Q: The target is a bacterial Activator of Hsp90 ATPase homologue 1/2-like C-terminal domain-containing protein.

Target sequence: MKTIYTIGEDKKTLIAERSFTAPLEKVWAAWTDSDLLEKWWAPAPWMARTKSFEFKEGGAWHYYMEGPEGEKHWCLNSYLIITPLASFTAVDSFCDEDGKVNEDLPTSHWEVQFDEEGDTVKIIVTTTYASEKDLGVVTDMGMKEGFNQGLDQLEALLAG

Starting minibinder: MSNSDKIEEYKRRVDYLMKRAKEARENPENNPDDFRKIRRAVRKLRREVEEFMGSSDLTPEEREELKELRRLLELMEKLFSYRR

The predicted pose of the binder on its target:
């Protein structure tokens, strides 16, 4: 299926919509279980590797993106509001190995909504950056392309 | 070469790498090795900028310009996960 992207009226929000033919519980698990996230989150040949994971309000996913030459790019996804099987919100940041957020790099607020429609689940990912400039820099560097490849990998995971 | 001249050289090299990365993303099937070459070039330039910052007597303005270039290069490195 194809991912549809929309820029919010504030010009600093990116909205991604994509549907998956799978049970809601399976799609929810793929976004909320680190073992499953590691299978699809990073566009190949990059891989996500978890240091720690607590999917609860106030918890976090502390992980790194491992590159084909052994690069390690640390990330932190800090969970805010969780409504099981319906939505969650989080703050996504670059960080170091100890989880200290790199405040010189962009952070973003994520809302992930799960909308069950017959035998499909529509995922709506709303990502808000601090400014139009931050969104522009991240998209110019290929964020949409990488996220779309990750969603293609999720589609394959859900089919198998 | 003055600090200003060196900073302008770094700005041109950053611009070039951003353009090459954009072109490679738009045509990924035609240039599989380009991302590896660009990743390595970005990492090298970041190290050059960091070394220059540590070994040069910089004005506060020059230091801020170099910090911004370092920030862009670091972000480019971290976002290469969007391509093979």
């Amino acid at each position: 299926m194809k991912t549809i992207y929309t820029i919010g009226e504030d010009k600093k929000t990116l909205i991604a919509e994509r549907s998956f033919t799978a049970p809601l519980e399976k799609v929810w698990a793929a976004w909320t279980d680190s073992d499953l996230l590691e299978k699809w989150w990073a566009p190949a040949p990059w891989m996500a590797r978890t240091k720690s994971f607590e999917f609860k309000e106030g918890g976090a996913w502390h992980y790194y993106m491992e590159g084909p030459e052994g690069e390690k790019h640390w990330c932190l996804n800090s969970y805010l509001i969780i409504t099981p099987l319906a939505s969650f919100t989080a703050v996504d940041s670059f960080c170091d190995e100890d989880g200290k957020v790199n405040e010189d790099l962009p952070t973003s607020h994520w809302e992930v909504q799960f909308d069950e429609e017959g035998d499909t689940v529509k995922i709506i990912v709303t990502t808000t950056y601090a400014s139009e400039k931050d969104l522009g820099v991240v998209t110019d560097m290929g964020m949409k392309e990488g996220f779309n490849q990750g969603l293609d990998q999720l589609e394959a995971l859900l089919a198998g | 070469m003055s600090n200003s001249d060196k900073i302008e050289e770094y700005k041109r090299r950053v611009d070039y790498l951003m353009k090459r990365a954009k072109e490679a993303r738009e045509n990924p099937e035609n240039n599989p090795d380009d991302f590896r070459k660009i990743r390595r070039a970005v990492r090298k330039l970041r190290r050059e900028v960091e070394e220059f910052m540590g070994s040069s007597d910089l004005t506060p303005e020059e230091r801020e310009e170099l910090k911004e270039l370092r920030r862009l290069l670091e972000l480019m490195e971290k976002l290469f996960s969007y391509r093979r």

All structures and outcomes here are computed predictions, unconfirmed by experiment.

Does Y82L reduce the binder's affinity for the target?

A: No, predicted affinity stays about level, so the parent sequence is unchanged. In the binder's tail loop, leucine keeps tyrosine's contact with target M143 and adds G142 and a backbone hydrogen bond to G146, without evident benefit.

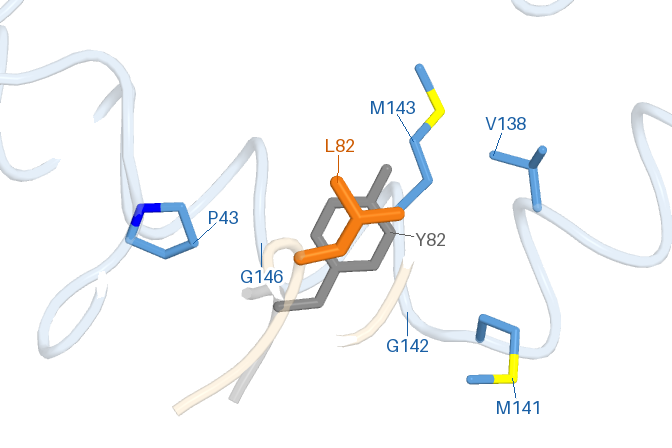
Y82L near target G142, M143 and G146, with the old side chain gray, the new orange and target residues blue. In every panel, a dashed line is a polar contact in that particular model; only those that persist from model to model count as bonds in the text.

Q: Tighter or looser binding after F80V?

A: Tighter, by prediction, and F80V joins the parent sequence. This loop position loses its backbone hydrogen bond to target W46, which binder S81 picks up, and valine only grazes target M141. Binder R39 also loses salt bridges, so the contacts don't readily explain the gain.

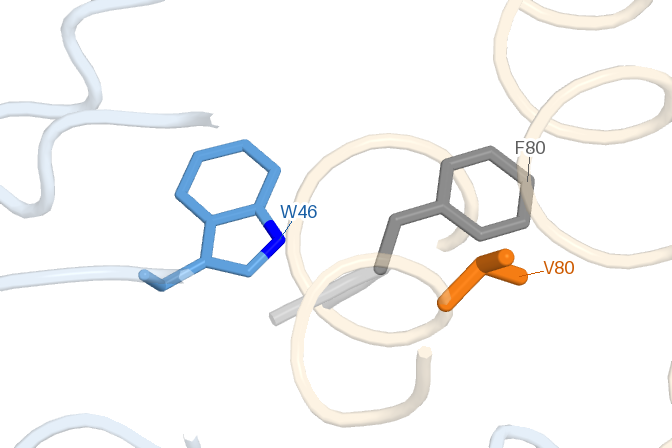
F80V beside target W46.

Q: Can you tell me whether R84Q damages the interface?

A: Yes, predicted binding suffers, so R84 stays. Both side chains at the binder's tip rest against target P45, leaving the cause unclear.

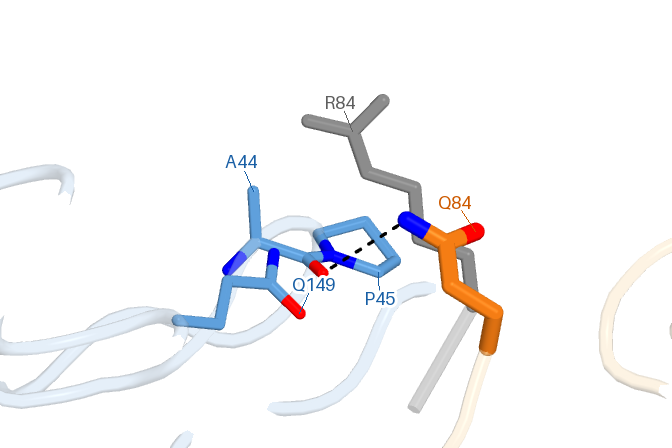
R84Q near target A44, P45 and Q149.

Q: Does R25L/K78V/Y82G lower affinity?

A: Yes, modelled affinity falls, and the variant is dropped. In helix 1, leucine loses arginine's salt bridge to target E145 and hydrogen bond to D140. Valine in helix 3 loses target L105, and glycine loses M65. Any of these could contribute.

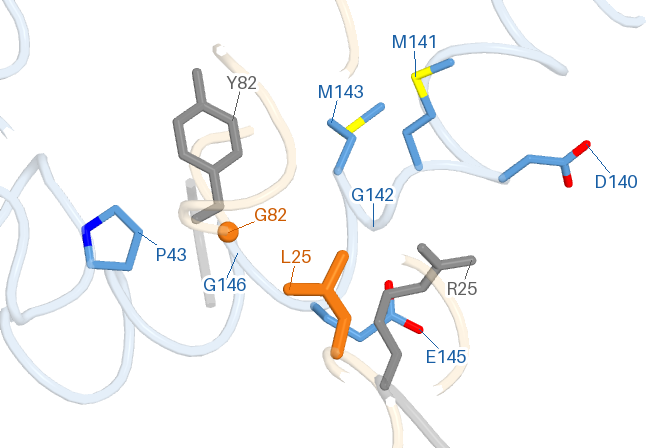
R25L and Y82G with target P43, D140, G142 and E145.

Q: Is binding tighter or looser with K78E/S81F?

A: Looser in the prediction, so neither is kept. Glutamate hydrogen-bonds to target H73, where lysine simply packed. Phenylalanine reaches target M65, H73 and F94, but the backbone bond to W46 disappears. Broader contact need not mean a better fit.

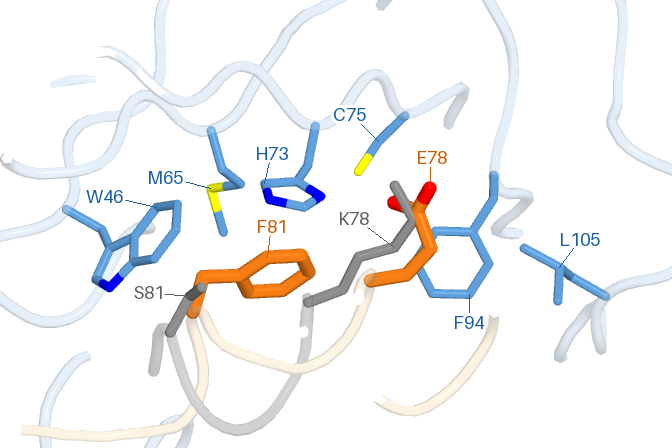
K78E/S81F among target W46, M65, H73 and F94.

Q: Would K78Q/S81W harm the interface?

A: No, binding is expected to hold, though the parent sequence stays as it is. Glutamine gains a hydrogen bond to target H73 and loses L105. Tryptophan gives up serine's hold on target W46 and finds no stable partner.

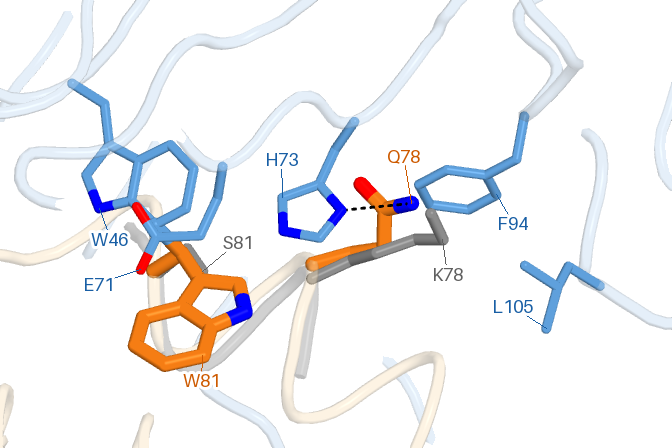
K78Q/S81W near target W46, H73 and F94.

Q: Does A21Q reduce affinity?

A: No, it raises predicted affinity and is carried forward. Alanine in helix 1 has no lasting target contact, while the longer glutamine just reaches target M141. The benefit may be indirect: binder R25 gains a hydrogen bond to that methionine's backbone, and binder R39 regains its salt bridge to target E69.

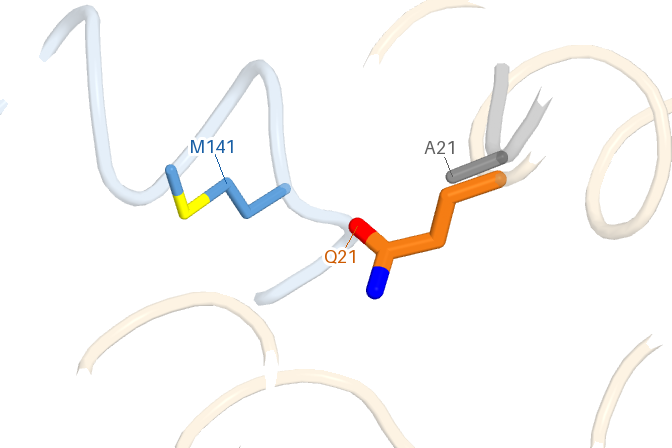
A21Q beside target M141.

Q: Tighter or looser after Y10F/K78Y/Y82G?

A: Looser, as modelled, so the variant is set aside. Position 10 engages the target in neither form. Tyrosine 78 keeps lysine's contacts with target H73 and F94, adding L105 and a hydrogen bond to the C95 backbone. Position 82, previously unengaged, skims target P43 and M65. The binder also shifts, obscuring the cause.

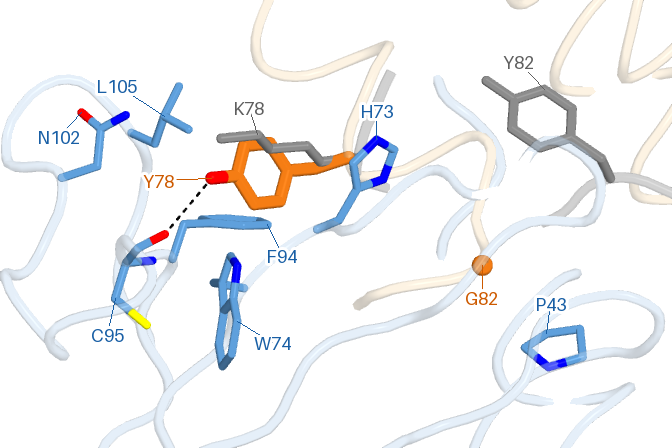
K78Y and Y82G with target P43, H73, F94 and C95.

Q: Is the interface damaged by just K78Y/Y82G?

A: Yes, predicted binding suffers again, so the loss doesn't require Y10F, and the pair is discarded. Tyrosine 78 makes the same contacts, while the binder moves and its R25 loses hydrogen bonds to target D140 and M141. The bulky ring may gain locally at a cost elsewhere, but it isn't separated from Y82G.

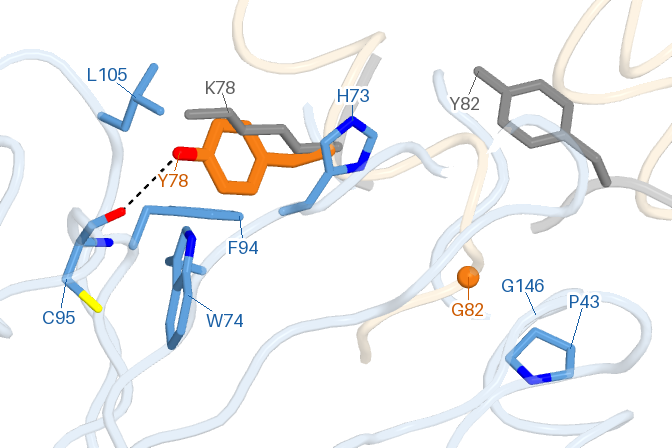
K78Y/Y82G near target H73, F94, C95 and G146.

Q: Does L72Q/M76L weaken affinity?

A: Yes, computed affinity drops sharply, and the parent sequence stands. Both helix 3 positions still touch target M141, but glutamine loses leucine's contact with V137, and the binder shifts. A polar amide probably suits this hydrophobic patch poorly, although M76L may share the blame.

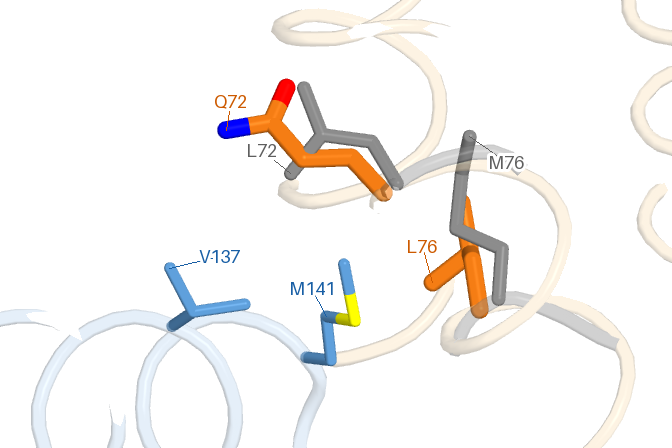
L72Q/M76L against target V137 and M141.

Q: Tighter or looser with E26K/S81G/R83G?

A: Tighter, the prediction says, and all three enter the parent sequence. Lysine 26 meets target E145, which the unengaged glutamate may have repelled. The tail's light contacts move as the binder resettles: position 81 goes from target P43 toward M143 and F147, and position 83 from A44 and P45 toward D92 and W110. Glycine's flexibility may allow this, but no substitution can be credited alone.

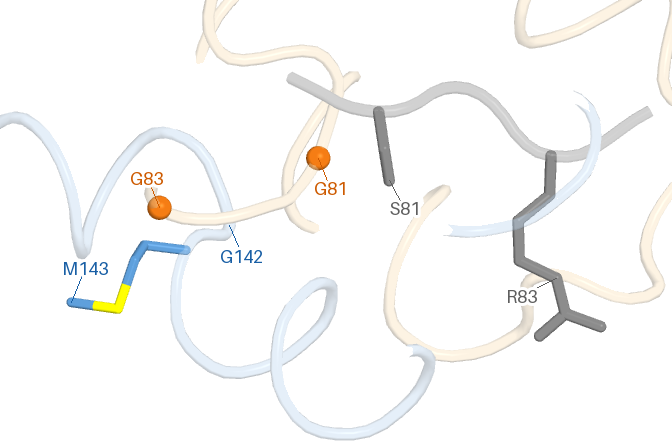
S81G and R83G near target G142 and M143, with the old binder laid onto the new pose.

Q: Could you say whether K22R/L75F/G83I hurts the interface?

A: Yes, predicted binding suffers greatly, and none is retained. Arginine forms a salt bridge with target E145 but loses D140. Phenylalanine adds target V137 and V138 to leucine's contacts, while binder L79 loses V138. Isoleucine lies against target P43, M143 and G146, replacing glycine's faint contacts. Crowding by larger side chains is one plausible cause.

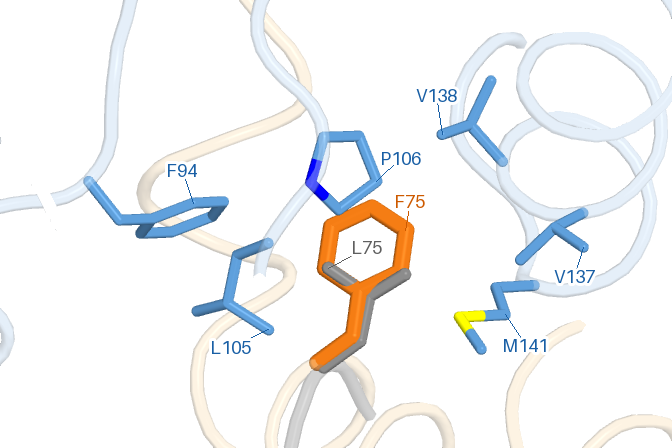
L75F among target F94, P106, V137, V138 and M141.

Q: Does R25F cost affinity?

A: Yes, predicted affinity declines, so R25 remains. Phenylalanine keeps contact with target E145 and adds G142 and G146, but removes a positive charge beside that acidic residue, which may matter. Binder R39 also loses its salt bridge to target E69.

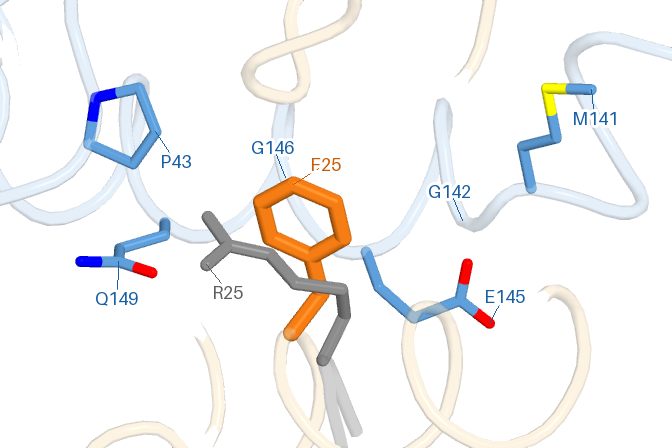
R25F beside target G142, E145 and G146.

Q: Is it tighter or looser after K22M/L79A?

A: Modelled binding is looser, and both are left behind. Methionine loses lysine's contact with target E145. Alanine, just past helix 3, no longer reaches target V138 and M141 as leucine does. Lost charge pairing, lost hydrophobic packing or both could be responsible.

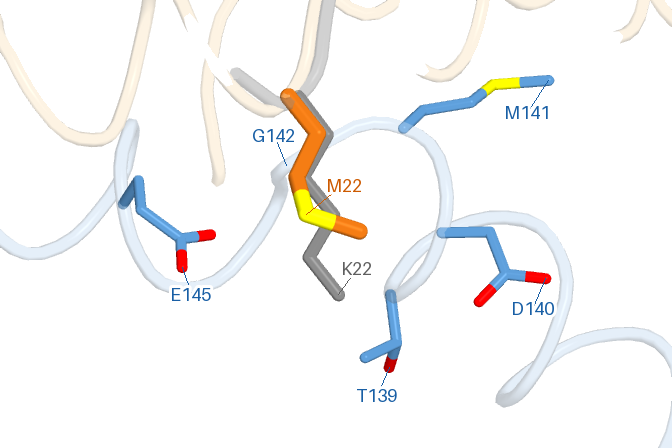
K22M near target D140, G142 and E145.

Q: Would Y82G/R84Q damage the interface?

A: No, it is predicted to benefit binding, and both are adopted. Glycine gives up tyrosine's packing against target P43 and M65 but forms a backbone hydrogen bond with G146, while binder G83 forms one with target W41. Glutamine settles against target M65, C75 and F94, where arginine made only glancing contacts. Both substitutions appear in earlier losing variants, so their value probably depends on each other or on the rearranged tail.

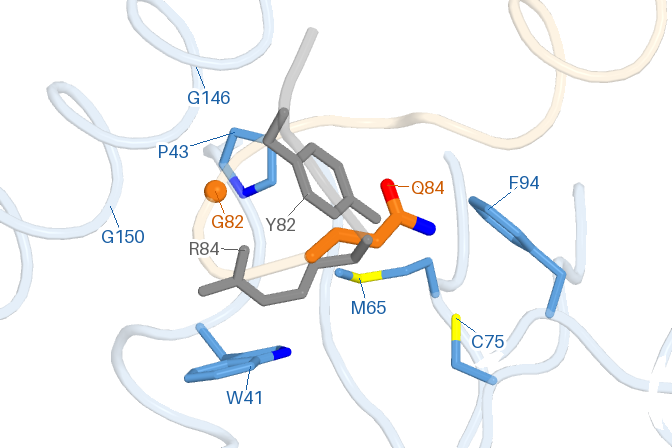
Y82G/R84Q with target W41, M65, C75, F94 and G146.

Q: Does K78Y/L79F reduce affinity?

A: Yes, expected affinity is lower, so neither is taken up. Tyrosine adds target C75, L105 and a hydrogen bond to the W74 backbone, and phenylalanine adds M143. However, the binder shifts and its K22 loses target G142 and E145, suggesting that extra bulk here disturbs helix 1.

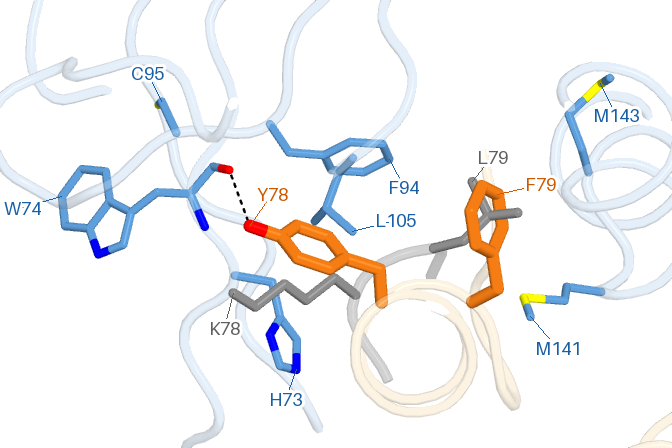
K78Y/L79F among target H73, W74, F94, M141 and M143.

Q: Which design comes out best overall?

A: The one carrying A21Q/E26K/F80V/S81G/Y82G/R83G/R84Q. Its predicted binding is far better than the starting design's, and its interface is modelled with confidence.

Final sequence: MSNSDKIEEYKRRVDYLMKRQKEARKNPENNPDDFRKIRRAVRKLRREVEEFMGSSDLTPEEREELKELRRLLELMEKLVGGGQ

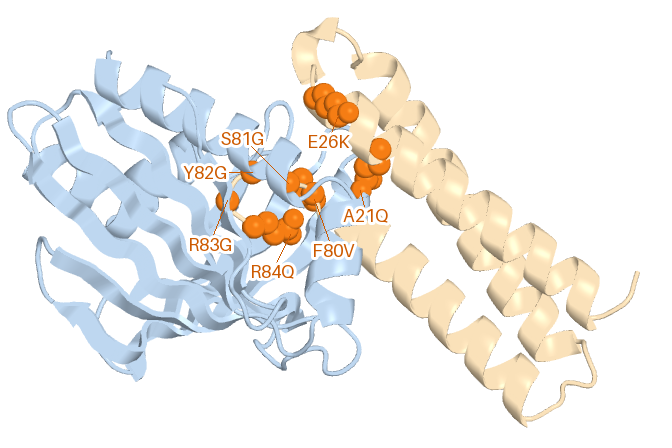
The whole final complex, with the target pale blue, the binder pale orange and side chains that differ from the start as orange spheres.

Q: What does this target want from a binder?

A: The predictions favor aliphatic side chains, binder L72, L75, M76 and L79, over the hydrophobic patch formed by target F94, V137, V138 and M141, with binder K78 alongside target H73. Around that core they favor positive charge: binder K22 and R25 near target E145, and binder R39, R40 and R43 facing target E69 and E71. Binder Q21 supplies a hydrogen bond to the target's M141 backbone.

In the tail, they favor valine at 80, glycines at 81 to 83 that permit backbone bonding, and, in that setting, glutamine at 84. They disfavor variants that put aromatic rings at 25, 75, 78 or 79, make 72 polar or shrink 79, although among these only R25F is assessed on its own.